The starting design is a 72-residue minibinder that lays two helices across Immunity protein 50 of a polymorphic toxin system from Bacteroidota. All structures and binding effects described here come from computation, and none from experiment.

The target: MTVNKIISTITENLIKYPNIKFEIANDDELNIFKENNDGFDICIQTADRENTMYFDKFHWHYDNNEEETNEMLDQLIFALAGISRIKEISRNGKAFKWTLQIQDKENIWHDNGTMGIMNFNFFSKAEIKYYQNNLLPKEKLFEDTYEEQ

The starting design: MPRSRLERLLEEFIDAIFDYLEDFLDFIIDAIRNGGSINPEQIREAFEQFLEGIADAIENFFREYRRALRRQ

The predicted pose of the binder on its target:
Amino acid sequence: MTVNKIISTITENLIKYPNIKFEIANDDELNIFKENNDGFDICIQTADRENTMYFDKFHWHYDNNEEETNEMLDQLIFALAGISRIKEISRNGKAFKWTLQIQDKENIWHDNGTMGIMNFNFFSKAEIKYYQNNLLPKEKLFEDTYEEQ
Amino acid sequence: MPRSRLERLLEEFIDAIFDYLEDFLDFIIDAIRNGGSINPEQIREAFEQFLEGIADAIENFFREYRRALRRQ
Repeated sequence: MTVNKIISTITENLIKYPNIKFEIANDDELNIFKENNDGFDICIQTADRENTMYFDKFHWHYDNNEEETNEMLDQLIFALAGISRIKEISRNGKAFKWTLQIQDKENIWHDNGTMGIMNFNFFSKAEIKYYQNNLLPKEKLFEDTYEEQ
Repeated sequence: MPRSRLERLLEEFIDAIFDYLEDFLDFIIDAIRNGGSINPEQIREAFEQFLEGIADAIENFFREYRRALRRQ
């Protein structure tokens, strides 16, 4: 069974972390599973011209070139290390707004995209839940990000 | 920026706009059908949520557009 080079590159590194559970489907789909109900699943689908990455309900497209592949891998690392999280807002038990948040070096969270549906329970208390993985240690990311120009 | 990337971003933006609009219009239509006594506060809240959704979609589009133009 042949694994796409992007997927094989990722899985060769994921194997170093036995706590990370993942699965390859149809040679073109990598699923990385959340560690508990406070995390989120990650899916990477490869194709000839572009690759797509999902953080639960969010998705992004990356052209199949070196620059955008490196960007996708950086975002994957952020998601695994808990530098990215999903803020979910619900009313009356129905979630309706999701915001991707990314943490900076000063541990301040910044919004990086919001999606939603309408929720007409205007007088119900808003409830917030965060989904965040802790599958990869943050210390390693400092070593990988030193070489900024 | 490649034309296919821009076309995809525009399609996703337009789809988001229509989804919010459809939900808002469904709310208005249901409010009219359920007796014609429309709570103005609920209409205002629904419209504000709709505008917030549109603003989010606009922000997502331009965030992705700027990202597509950047270089490593």

At one end of the interface, binder residues Arg5, Arg8 and Arg67 form salt bridges with the target's Glu50, Asp63, Glu68 and Glu71, while the binder's Glu12 hydrogen-bonds to target His59 and His61. In the middle, the second helix crosses the target strand carrying Asn112 and Thr114. At the far end, both helices meet a greasy target loop containing Ile117, Met118, Phe120 and Phe122. Each variant mutates the best binder so far, the incumbent, and is compared with it.

What does Ile38→Gln do? Predicted binding is essentially unchanged, and the starting design stays. This position lies in the loop between the binder's helices, where neither the hydrophobic side chain nor the polar one makes steady contact with the target.

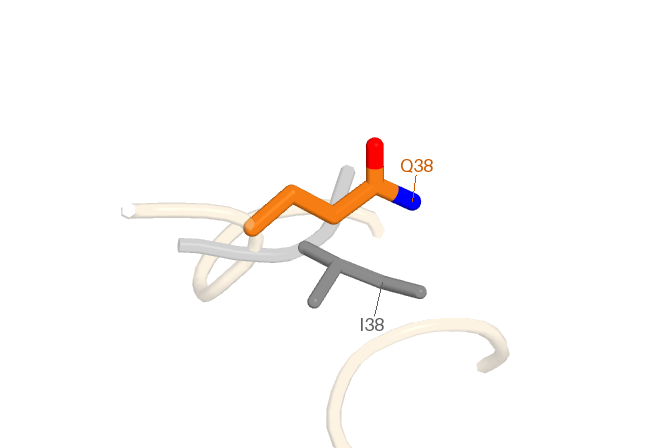
Ile38→Gln, with the old side chain in gray and the new one in orange; target residues, blue in these close-ups, are too distant to appear here. Here and below, any dashes link polar atoms that lie close in one sampled model; the description keeps to bonds found in a majority of the models.

How does Asp56→Lys fare? The modelled interface deteriorates sharply, and the mutation is dropped. Asp56, on the binder's second helix, rests against target Thr114, whereas the lysine variant has no reliable binding pose. The target's Lys97 is nearby, so a plausible cause is that a long, positive side chain meets repulsion where a short acid sat comfortably.

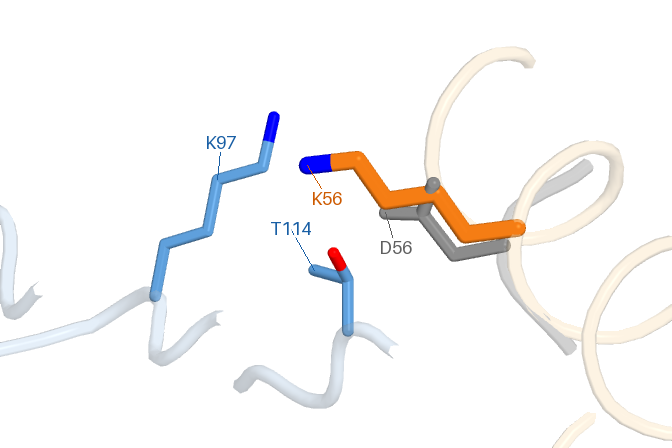
Asp56→Lys laid onto the earlier design's pose, beside target Lys97 and Thr114.

What comes of Phe27→Tyr + Gly53→Leu? Computed binding goes up by a large margin, making this the incumbent. On the first helix, Tyr27 packs against target Phe120 and Phe122 just as the phenylalanine did. On the second, Leu53 reaches target Gly116, Ile117 and Met118, where glycine had no steady contact. The binder's Phe24 also picks up target Met118, while its Tyr20 stops packing on that stretch.

Leucine probably fills a hydrophobic gap, and it generally suits a helix better than glycine does. The mutations arrive together, though, so neither can claim the gain alone.

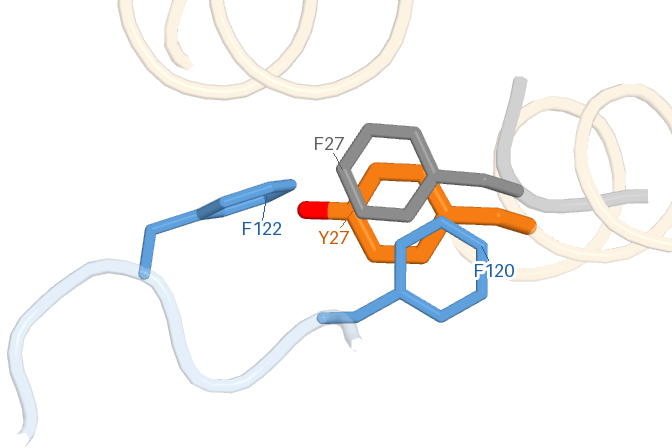
Phe27→Tyr next to target Phe120 and Phe122.

And Tyr20→Leu? It outperforms the incumbent in silico and takes its place. The tyrosine, on the first helix, hydrogen-bonded to the backbone of target Gly116; leucine gives that up and only grazes Gly116, Ile117 and Met118. Elsewhere, binder Gln49 gains packing on target Phe122, and binder Arg71 loses its hold on target Glu67. These contacts do not readily explain the gain, although a smaller side chain may fit better alongside the binder's Leu53.

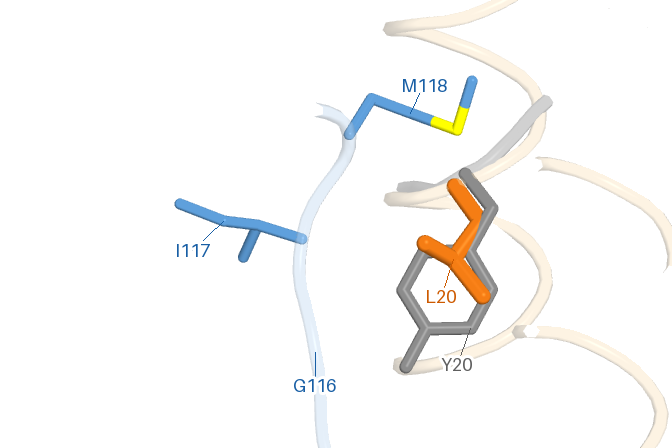
Tyr20→Leu with target Gly116, Ile117 and Met118.

What happens with Arg5→Leu + Arg8→Tyr + Leu20→Lys? The variant ranks far lower and is discarded. No dependable pose emerges for it. In the incumbent, Arg5 pairs with target Asp63 and Glu68, Arg8 pairs with target Glu50, and both touch target His61. Neutral replacements cannot form those salt bridges, and Lys20 brings a charge toward the greasy loop. Any of these first-helix changes could contribute to the loss.

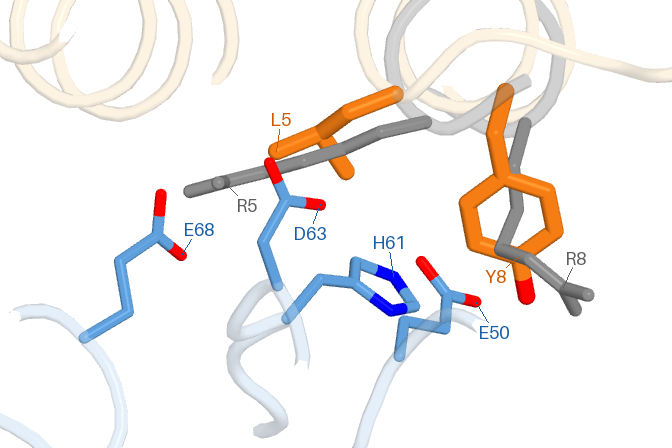
Arg5→Leu + Arg8→Tyr among target Glu50, His61, Asp63 and Glu68.

Does Ile32→Leu + Glu52→Asp make a difference? Predicted binding stays about level, so neither mutation is kept. Position 32, on the first helix, has no steady target contact with either side chain. On the second helix, shortening Glu52 breaks its salt bridge to target Lys97, but the binder's Asp56 takes up that pairing, and its Leu20 settles against target Ile117.

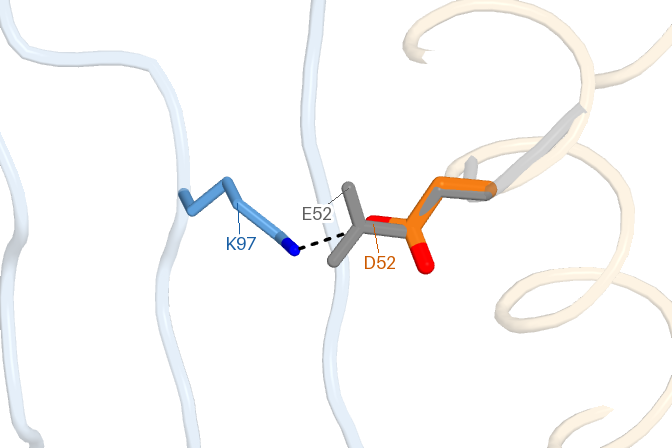
Glu52→Asp and target Lys97.

What about Arg67→Lys? Computed binding goes down, and the arginine stays. From late in the second helix, Arg67 hydrogen-bonds to the backbone of target His61, packs on Tyr62 and forms salt bridges with Glu68 and Glu71. Lysine keeps only the bridge to Glu71, although binder Leu20 gains packing on target Ile117. Positive charge alone seems insufficient here: arginine's broad, flat guanidinium group can engage several partners at once in a way that lysine's amine cannot.

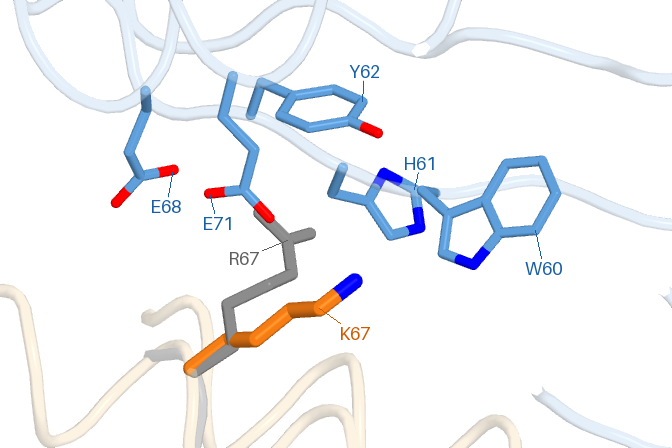
Arg67→Lys amid target Trp60, His61, Tyr62, Glu68 and Glu71.

How does Glu52→Asp behave on its own? It ranks about even with the incumbent and is not adopted. The salt bridge to target Lys97 disappears again, and this time no replacement appears. That bridge therefore seems to contribute little, perhaps because exposed charges are already well accommodated by water.

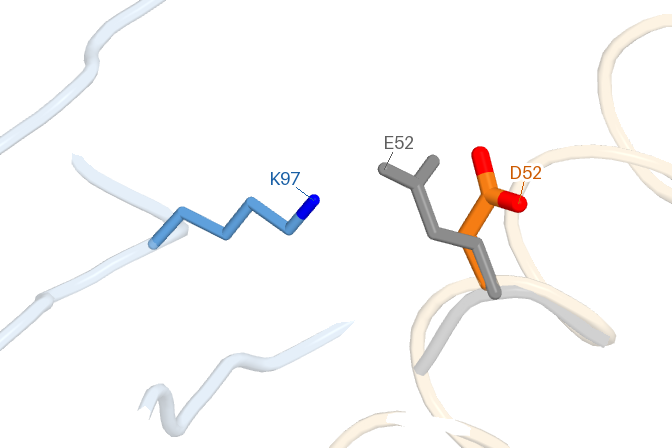
Glu52→Asp as a single mutation, shown with target Lys97.

Where does Phe24→Leu + Glu45→Lys + Arg70→Lys land? The modelled interface is about as good as before, and the incumbent remains. Leu24, on the first helix, only brushes target Met118 and Phe120, as the phenylalanine did. On the second helix, Lys45 keeps the glutamate's contact with target Phe122 and adds Phe123, while Lys70 loses the arginine's salt bridge to target Glu71. Binder Leu20 also packs on target Ile117. Small gains and losses may cancel, or each may simply matter little.

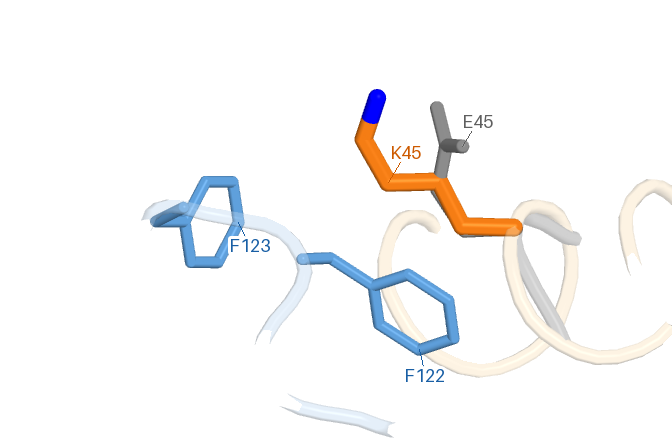
Glu45→Lys beside target Phe122 and Phe123.

What is the effect of Glu64→Arg? Predicted binding is reduced, so the glutamate is retained. This second-helix residue packs against target Trp60, and arginine trades that contact for a hydrogen bond to target His59. The lost packing may be worth more than the new bond, or another positive charge may sit poorly between the binder's own Arg63 and Arg67.

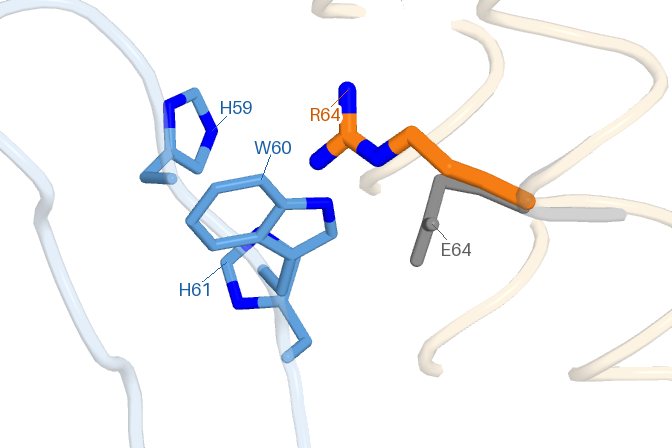
Glu64→Arg near target His59, Trp60 and His61.

How does the binder take Glu12→Asn + Tyr27→Ala + Glu45→Thr? It underperforms heavily in silico, and the variant is set aside. Its placement on the target becomes uncertain. Glu12 had hydrogen-bonded to and packed against target His59 and His61, Tyr27 had leaned on target Phe120, and Glu45 on target Phe122. Every replacement is shorter, so both ends of the interface may lose their reach at once, but the blame cannot be divided among the mutations.

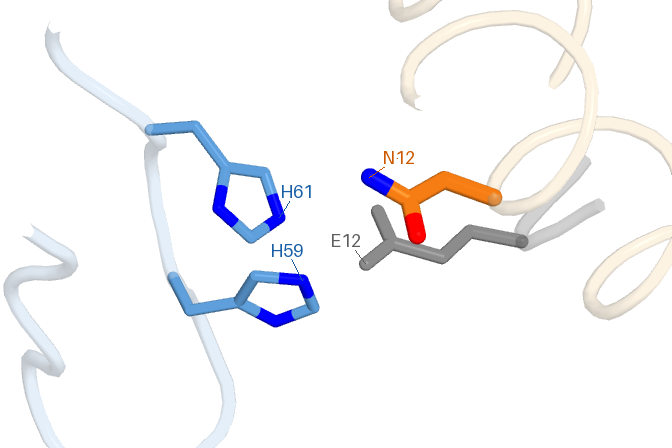
Glu12→Asn with target His59 and His61.

What follows from Ser4→Glu + Glu45→Met + Arg71→Phe? The modelled interface improves, and this variant becomes the incumbent. Early in the first helix, Glu4 forms a salt bridge with target Arg49, where serine had no steady partner. Met45 packs on target Phe123 as well as Phe122, a natural setting for a flexible, nonpolar side chain. At the end of the second helix, Phe71 gives up the arginine's salt bridge to target Asp63 and lies against Glu67 and Glu68. Binder Pro2 and Arg67 also gain packing, on target Asp63 and Glu71 respectively.

No mutation is isolated here. Lys45 also reached target Phe123 in a variant that ranked no higher, so that contact alone may not account for the gain.

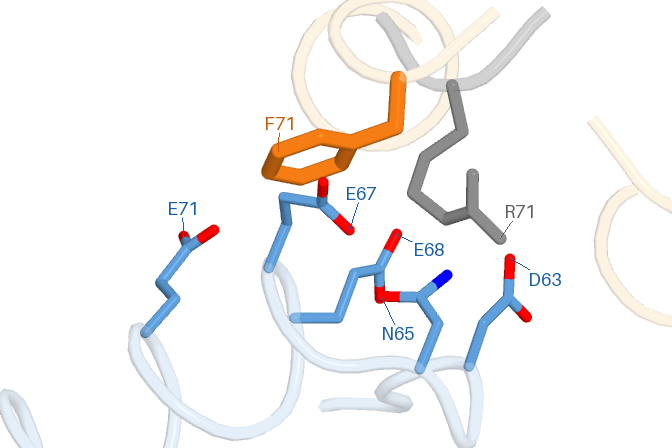
Arg71→Phe with target Asp63, Asn65, Glu67, Glu68 and Glu71.

What does Arg67→Tyr bring? It ranks lower and is not carried forward. Tyrosine merely skims target Glu68 and Glu71, losing the arginine's salt bridges, its backbone hydrogen bond to target His61 and its packing on Tyr62. The binder's Glu4 also parts from target Arg49, and its Phe71 from target Glu67 and Glu68. A flat, neutral ring appears no more able than lysine's charge to stand in for arginine.

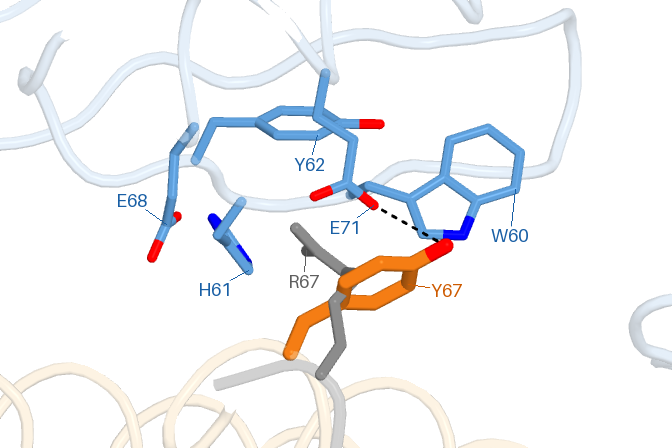
Arg67→Tyr amid target Trp60, His61, Tyr62, Glu68 and Glu71.

Does Arg3→Glu change anything? Computed binding barely moves, and the incumbent stands. Neither side chain at the start of the first helix engages the target steadily, which probably explains why reversing the charge is tolerated. Binder Pro2, Arg63 and Arg67 lose some packing at no evident cost.

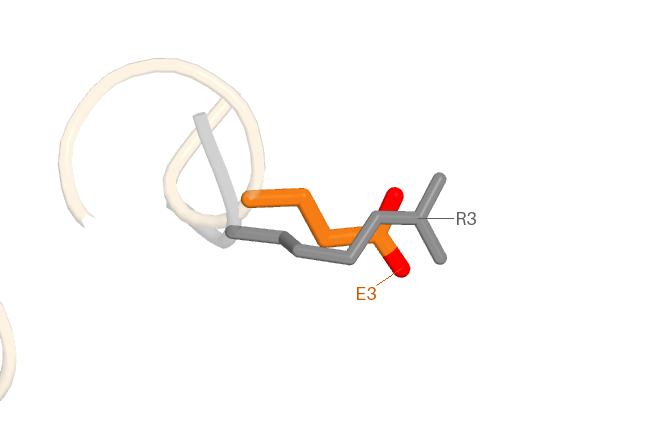
Arg3→Glu, with no target residue close enough to be drawn.

What of Ile54→Val? Predicted binding is much the same, and isoleucine stays. Although it directly follows Leu53 on the binder's second helix, this position makes no steady target contact before or after. Neighbors in a helix point about 100 degrees apart, so one can sit in the interface while the next faces elsewhere.

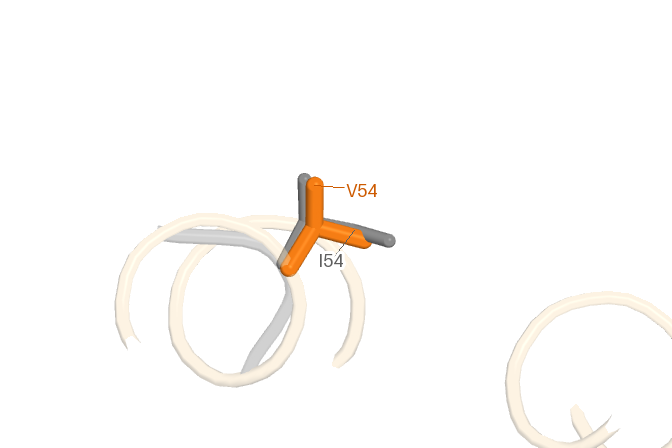
Ile54→Val, with no target residue near enough to show.

How does Met45→Leu compare? The two perform about equally in silico, so methionine is kept. Leucine packs on the same target residues, Phe122 and Phe123, while binder Phe71 loses its contact with target Glu68. These aromatic rings seem to accept either a straight or a branched hydrophobic partner.

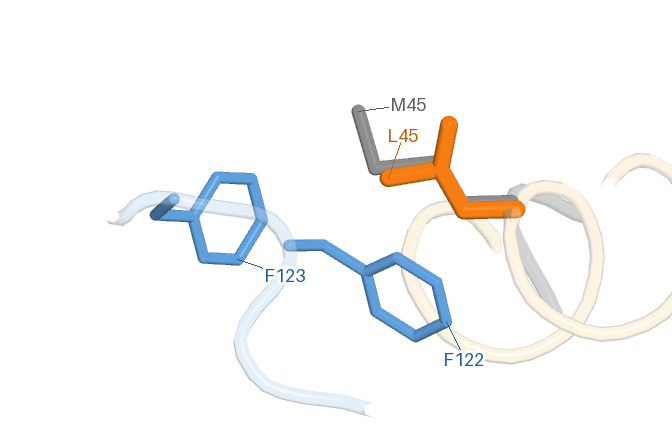
Met45→Leu against target Phe122 and Phe123.

What results from Leu20→Thr + Tyr27→Met + Arg67→Gln? Computed binding goes down steeply, and the incumbent holds. Thr20 touches target Met118 instead of Ile117, and Met27 still packs on target Phe120. Gln67 loses the arginine's salt bridges and backbone hydrogen bond, making only faint contact with target Tyr62 and Glu71. That loss is a likely contributor, given the other substitutions at position 67, but the first-helix mutations may add to it.

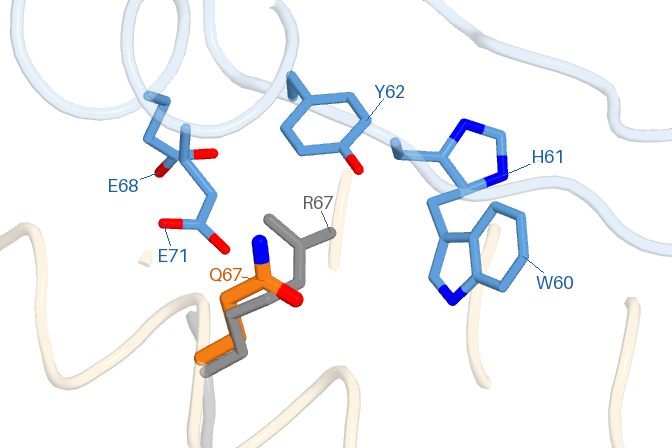
Arg67→Gln amid target Trp60, His61, Tyr62, Glu68 and Glu71.

The best design overall carries Ser4→Glu + Tyr20→Leu + Phe27→Tyr + Glu45→Met + Gly53→Leu + Arg71→Phe. It ranks far higher than the start, and its interface is predicted with confidence.

The final design: MPRERLERLLEEFIDAIFDLLEDFLDYIIDAIRNGGSINPEQIRMAFEQFLELIADAIENFFREYRRALRFQ

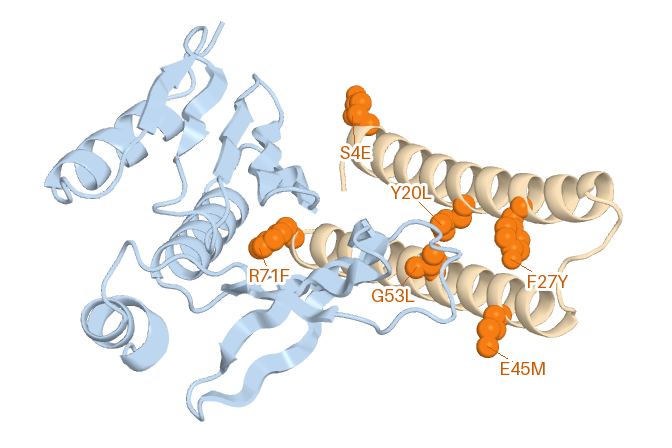
The final complex, with the target in pale blue, the binder in pale orange and the side chains that differ from the start as orange spheres.

The predictions favor a binder that matches charges at one end of this site and supplies hydrophobic packing at the other. The clearest preference is for arginine at binder position 67, serving the target's His61 backbone, Tyr62, Glu68 and Glu71. Binder Arg5 and Arg8 facing the target's acids, Glu12 at its histidines and Glu4 at its Arg49 also belong to the favored pattern, though none is tested alone.

Along the target's Gly116 to Phe123 stretch, the higher-ranking designs offer leucine at binder positions 53 and 20, an aromatic ring at 27, and methionine or leucine at 45. In the middle, binder Asn60 and Arg63 supply hydrogen bonds to the target's Thr114 backbone and Asn112, and Asp56 rests on Thr114.

The predictions argue against lysine at binder position 56, arginine at 64, replacing Arg67, and stripping several charged or bulky contact residues at once. Shortening Glu52, or mutating positions without steady target contact such as 3, 32, 38 and 54, makes little computed difference.